# Editing a minibinder against a DbpA RNA binding domain-containing protein

The target is a DbpA RNA binding domain-containing protein from an unclassified Oleiphilus.

Target sequence: AKGDYPQADWVSIEVSGGKRDKVRPGDLLGALTAKGGLDGSDVGKIRIVPNASFVAVKADLARKALNMLNEGNIKGRKFRARKLK

Starting binder: SIEERKEFLEYLAKKVAGDDVTEVEVDANPKYFIVDYEDKDGEYLYANLNHKAFERKFEAGKYKRLYEIVKERYERAVENGGSSNGFSEDDLDQ

Here is the predicted structure of the unmutated complex.
Amino acid sequence: AKGDYPQADWVSIEVSGGKRDKVRPGDLLGALTAKGGLDGSDVGKIRIVPNASFVAVKADLARKALNMLNEGNIKGRKFRARKLK
Amino acid sequence: SIEERKEFLEYLAKKVAGDDVTEVEVDANPKYFIVDYEDKDGEYLYANLNHKAFERKFEAGKYKRLYEIVKERYERAVENGGSSNGFSEDDLDQ
Repeated sequence: AKGDYPQADWVSIEVSGGKRDKVRPGDLLGALTAKGGLDGSDVGKIRIVPNASFVAVKADLARKALNMLNEGNIKGRKFRARKLK
Repeated sequence: SIEERKEFLEYLAKKVAGDDVTEVEVDANPKYFIVDYEDKDGEYLYANLNHKAFERKFEAGKYKRLYEIVKERYERAVENGGSSNGFSEDDLDQ
């Protein structure tokens, strides 16, 4: 039943910067775990490709994760984050 | 200083990873020290360490223990295909 179990599902967030932008996994983890953000255990697999990055987060924290990524800086630059379906 | 801690952690991480990686980068925020490793194929591994737990051990001079923690986290990242940013016993016990 809803509310009786912790939400176990993960969602993927796409970030509009990748290896060509010098984005590293630690940059995404650091942005997500900044003050007021997620805990490290709420962040799953991170994959960096040339023009984009993907990070898994617990589904019930996806909105917070998007806020942290969209409002934060990565390598002194802003990148756009969106939830994947 | 925070820079001194980052430099020491970088040293440990390079020692742990040896020739398996070509680059190590360390960053920090209030919650974590974060280590990025890049291997010879350009693939990333990464790990985090609880900031307060690292600081306590560093200030206490427990450098062998820090080496063991960094090694465990690196080995977990290798085993898990990229990451050991989950819980550790130090985060739960410290």

All structures and binding effects described here are computed, and however reasonable they seem, none has been measured.

## The loop after strand 1 and the adjoining sheet

Round 1 makes the binder edit Pro30Glu, and the modelled interaction is essentially unchanged. The loop proline has no lasting contact, whereas glutamate rests against target Lys35, apparently to little benefit despite the opposite charges. The starting design remains the reference, the best design so far, on which each round builds.

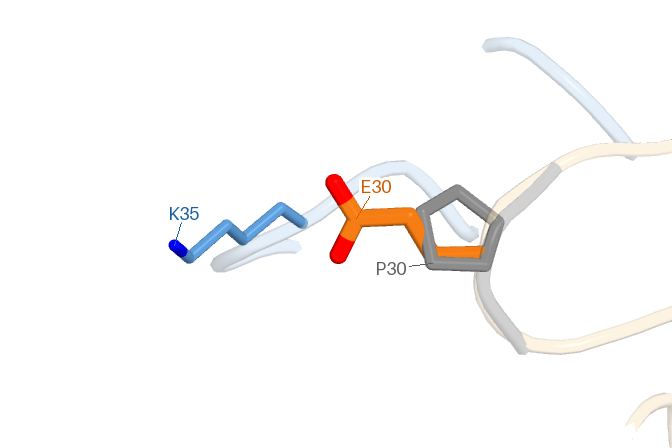
Pro30Glu beside target Lys35, with the old side chain in gray, the new one in orange and the target in blue. Only one of the repeated predictions is pictured each time, with dashes for its possible hydrogen bonds; the text goes by what most predictions agree on, which may be fewer bonds.

In round 2, Asn29Lys/Tyr46His is predicted to destabilize the complex severely. In the reference, Asn29 on strand 1 hydrogen-bonds to target Thr33 and the Gly30 backbone. Tyr46 on strand 3 lies against target Pro25 and Ile46 and bonds to the backbone of Gly44 and Ile46. Lysine may be too long and histidine too short to substitute, but the variant has no reliable placement to confirm this.

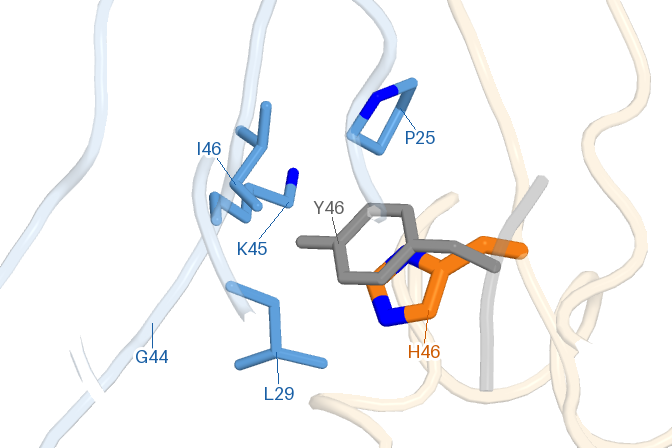
Tyr46His with target Pro25, Leu29, Gly44 and Ile46.

Round 3, Ile34Val/Gly82Ala, is predicted to bind far worse. Ile34 on strand 2 covers target Gly26 and Leu29, while loop residue Gly82 has no steady partner. Valine could loosen the packing, or alanine could strain the loop; the variant's binding geometry is too uncertain to tell.

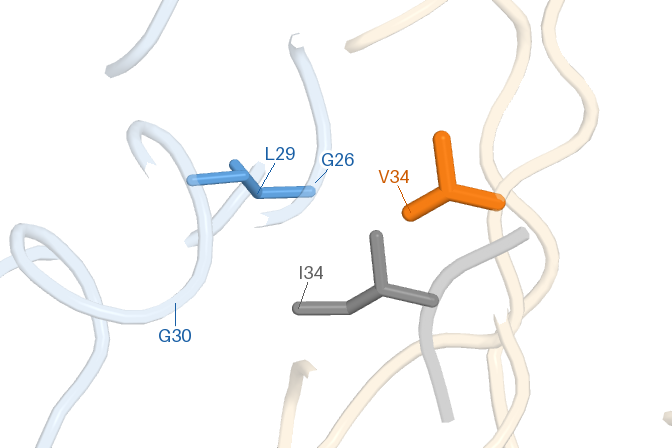
Ile34Val with target Gly26, Leu29 and Gly30.

With Asn29Asp/Phe87Glu in round 4, the modelled interaction gets much weaker, and no dependable arrangement emerges. Aspartate cannot donate a hydrogen bond as Asn29 may to target Gly30 or Thr33. Loop residue Phe87 only grazes target Ser41, but it might support the binder's fold, so either edit could be responsible.

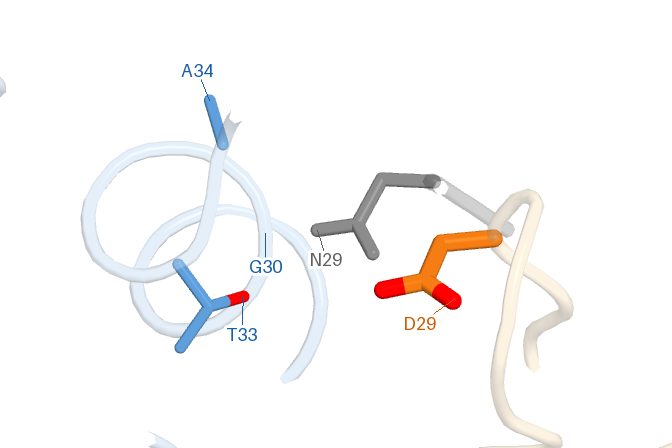
Asn29Asp with target Gly30, Thr33 and Ala34.

## The acidic patch facing target Arg24

Round 5 tries Asp36Glu/Glu38Asp, which is predicted to destabilize the complex greatly. On strand 2, Asp36 sits against target Arg24 and Pro25 and hydrogen-bonds to the Gly26 backbone, while Glu38 forms salt bridges with target Lys19 and Arg24. The swap conserves charge yet leaves the docking uncertain, suggesting that side-chain reach matters here.

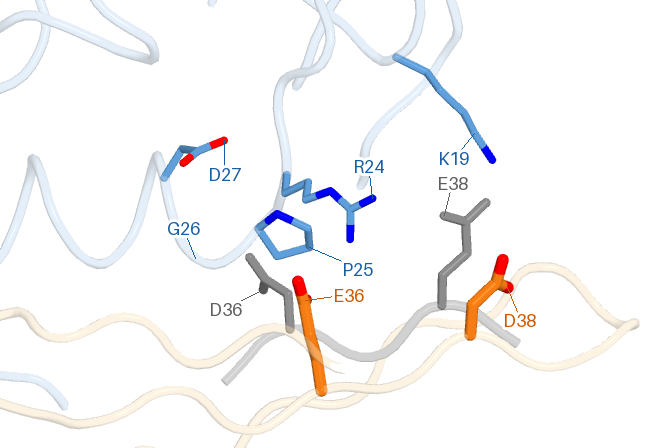
Asp36Glu/Glu38Asp laid onto the reference pose, with target Lys19, Arg24, Pro25 and Gly26.

Glu23Tyr/Asn85Leu, in round 6, is predicted to bind much worse. Glu23 on strand 1 pairs with target Arg24, and loop residue Asn85 touches target Leu29 and hydrogen-bonds to the Val43 backbone. The new contacts are unresolved, but tyrosine lacks the charge and leucine the polar amide.

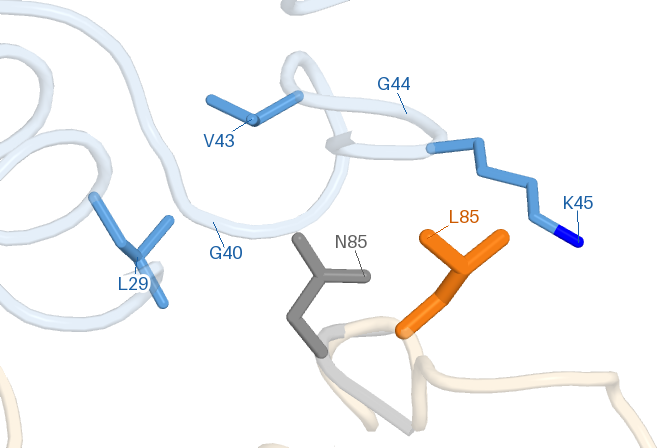
Asn85Leu with target Leu29, Gly40 and Val43.

Round 7 tests Glu23Pro alone, and the modelled interaction gets far weaker, with no trustworthy bound structure. Proline cannot form the salt bridge to target Arg24, and its constrained backbone may also distort strand 1.

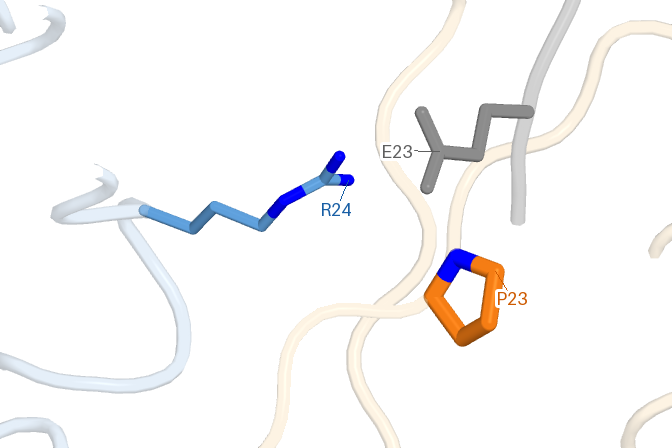
Glu23Pro laid onto the reference pose, beside target Arg24.

## Tyrosines and glutamates across the sheet

In round 8, Tyr32His is predicted to destabilize the complex sharply. Tyr32 on strand 2 lies over target Thr33 and Gly40 and hydrogen-bonds to Asp39 and the Gly40 backbone. The variant cannot be placed reliably, but the smaller histidine probably fails to span this patch.

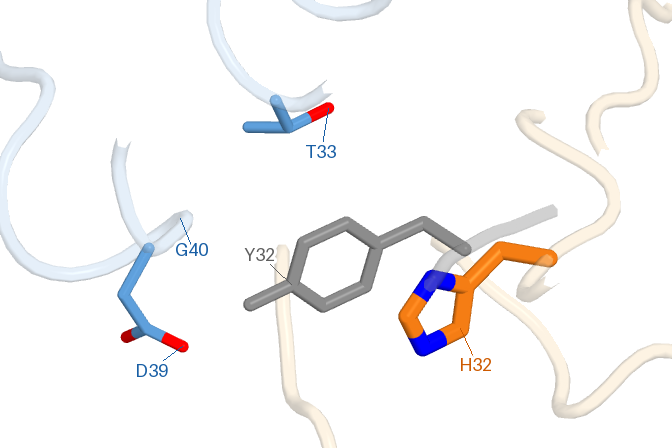
Tyr32His with target Thr33, Asp39 and Gly40.

Round 9 brings Tyr44Asn/Asn85Arg, predicted to bind far worse. Tyr44 on strand 3 nestles against target Arg24, Pro25 and Ile48, a surface asparagine is unlikely to cover. Arginine may also fit poorly where Asn85 meets target Leu29 and Val43. No clear binding mode emerges, and the effects cannot be separated.

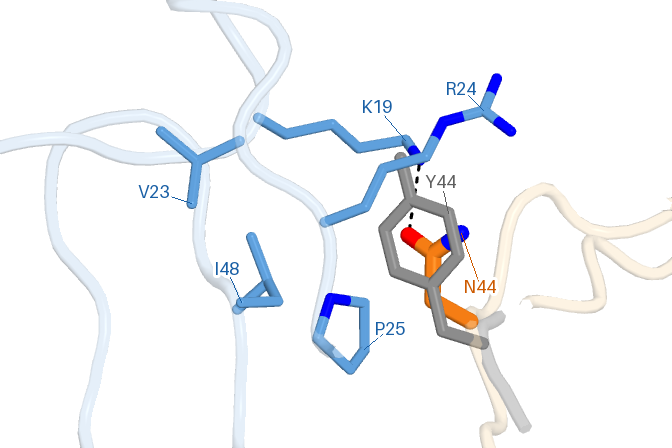
Tyr44Asn with target Lys19, Arg24, Pro25 and Ile48.

With Glu23Asn in round 10, the modelled interaction gets weaker, though less drastically than with proline. The neutral amide only brushes target Arg24, so the lost salt bridge is a likely cause. Elsewhere, binder Glu25 moves away from target Asp27 and Lys75, and binder Asn29 loses its bond to the target Gly30 backbone.

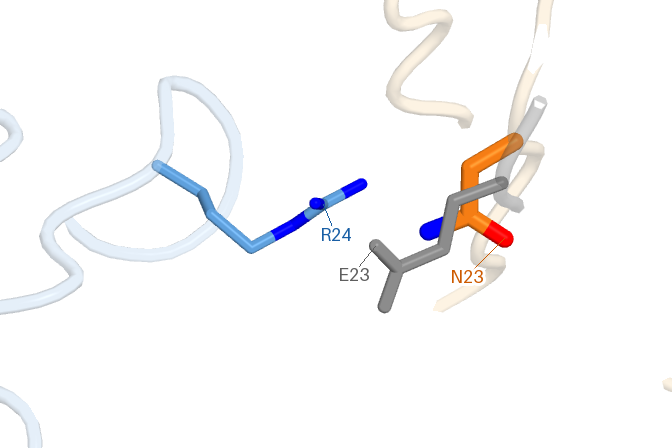
Glu23Asn beside target Arg24.

Round 11, Glu23His/Glu38Ser, is predicted to destabilize the complex heavily. The edits remove carboxylates that pair with target Arg24 and Lys19. Reduced attraction to this basic patch is a plausible cause, although the variant's own contacts are unknown.

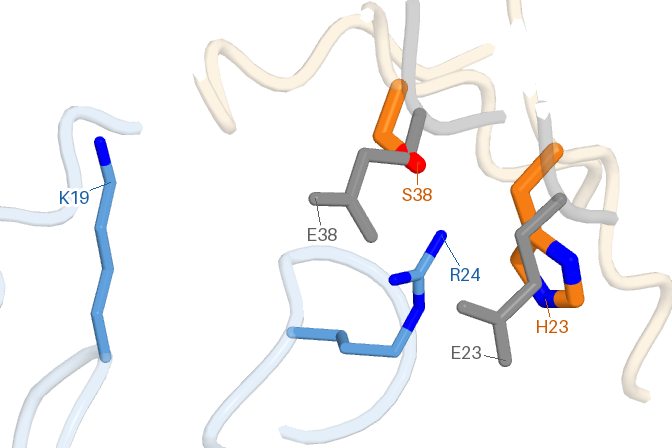
Glu23His/Glu38Ser with target Lys19 and Arg24.

In round 12, Glu25Asp is predicted to bind much worse. Glu25 on strand 1 forms salt bridges with target Arg24 and Lys75, despite the nearby negative charge of target Asp27. The shorter aspartate may fall short of these partners, but its position cannot be established.

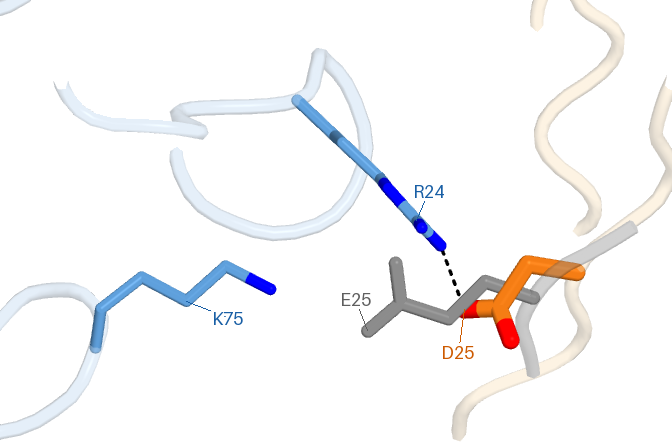
Glu25Asp with target Arg24 and Lys75.

Round 13 makes Tyr46Trp, and the modelled interaction gets far weaker, leaving no convincing complex. Tryptophan is bulkier and lacks the hydroxyl that probably bonds to the target backbone at Gly44 and Ile46. Histidine in round 2 also lacks that group, so an aromatic ring alone seems insufficient. The starting design is still the reference.

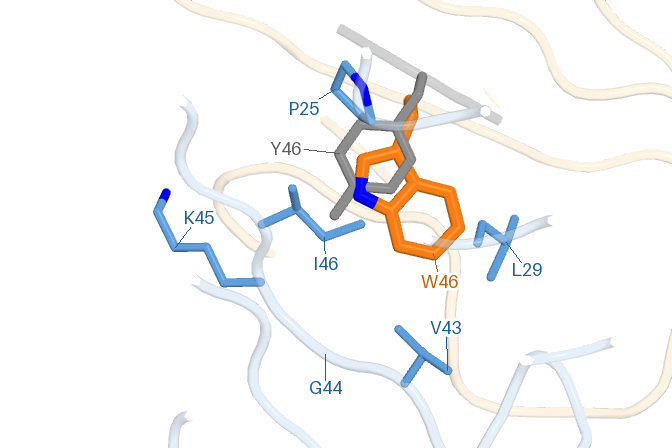
Tyr46Trp with target Pro25, Leu29, Gly44 and Ile46.

## Along the target helix bearing Asp27 and Leu29

Round 14 combines Pro30Glu/Asn48Trp and is predicted to stabilize the complex greatly. On strand 3, Asn48 touches only target Leu29, whereas tryptophan also reaches Gly40. Its broad ring plausibly suits a nonpolar leucine and the open surface over a glycine. Glu30 merely skims target Lys35 and makes little difference alone in round 1, so Trp48 probably supplies the gain. That gain comes although binder Tyr32 loses its hydrogen bond to target Asp39, and binder Asp36 and Glu38 lose contacts with target Arg24. Both edits enter the new reference.

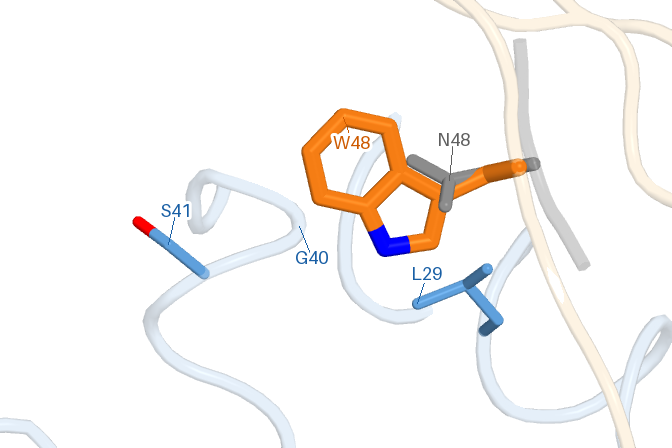
Asn48Trp with target Leu29, Gly40 and Ser41.

In round 15, Asp27Lys is predicted to bind better. The binder's Asp27 on strand 1 sits close to the target's own Asp27, a pairing of like charges. Lysine instead forms a salt bridge with that aspartate and lies against it and target Gly26. Turning repulsion into attraction seems to outweigh the nearness of target Lys75. Around target Arg24, binder Asp36 regains contact, Tyr44 adds a hydrogen bond and Glu25 loses its packing. Asp36 also comes near target Asp27. This variant becomes the reference.

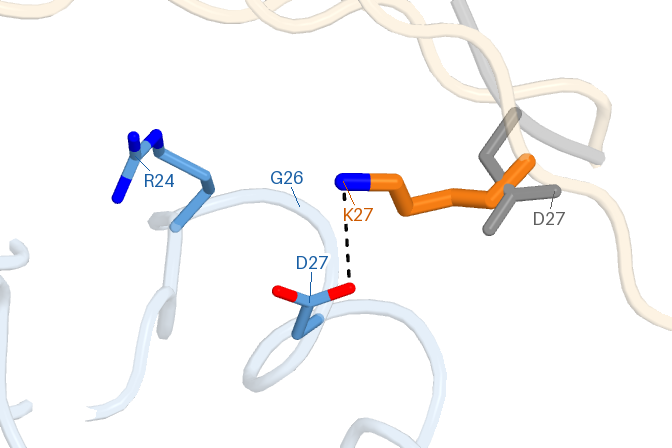
Asp27Lys with target Arg24, Gly26 and Asp27.

With Glu25Gln/Ile34Tyr in round 16, the modelled interaction gets much weaker. Gln25 hydrogen-bonds to target Arg24 and avoids repelling target Asp27, but gives up the salt bridge to Lys75. Tyr34 keeps contact with target Leu29, exchanges Gly26 for Gly30 and bonds to Thr33. Binder Glu23 and Glu38 regain salt bridges to target Arg24, yet Tyr44 loses its hydrogen bond there and Trp48 leaves target Leu29. The larger ring may disturb the central packing, though the Glu25 edit could also be responsible. Neither edit is kept.

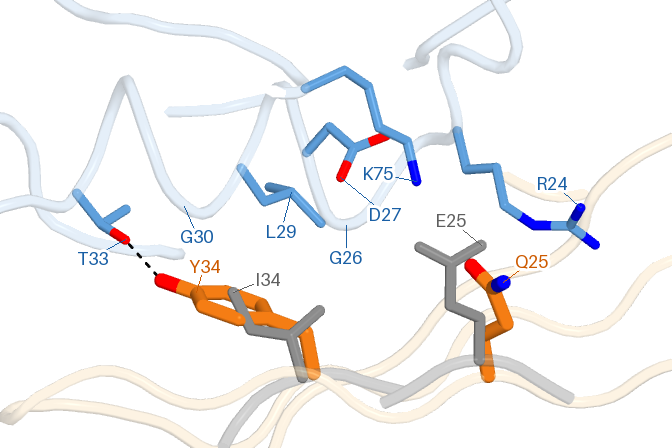
Glu25Gln/Ile34Tyr with target Arg24, Gly26, Leu29, Gly30, Thr33 and Lys75.

## The interface as a whole

The best design carries Asp27Lys/Pro30Glu/Asn48Trp and is predicted to bind far better than the start, with a confidently modelled interface.

Final binder: SIEERKEFLEYLAKKVAGDDVTEVEVKANEKYFIVDYEDKDGEYLYAWLNHKAFERKFEAGKYKRLYEIVKERYERAVENGGSSNGFSEDDLDQ

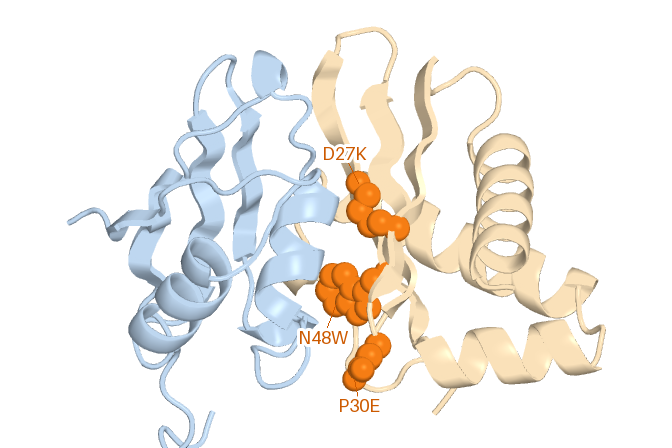
The final complex, with the target in pale blue, the binder in pale orange and the side chains that differ from the start as orange spheres.

The predictions favor a binder sheet that covers target Pro25, Gly26, Leu29 and Gly40 with closely fitting nonpolar and aromatic side chains: Ile34, a large ring at position 48, and tyrosines at 32, 44 and 46. The tyrosines also supply hydrogen bonds, as do binder Asn29 and Asp36. Around this core, the favored charges complement the target, with binder Lys27 facing target Asp27, Glu25 facing Lys75 and Glu38 facing Lys19. Position 30 accepts proline or glutamate. Glu23 is best retained, since every variant replacing it is predicted to bind worse, although it has no steady contact in the final model.

The same predictions argue against aspartate at binder position 27, shortening Glu25, proline at 23, histidine at 32 and tryptophan at 46. Changes at 29, 34, 36, 38, 44 and 85 also look risky, though they are tested only in pairs. On this surface, keeping a side chain's charge or aromatic character is often not enough, and its length and shape appear to matter too.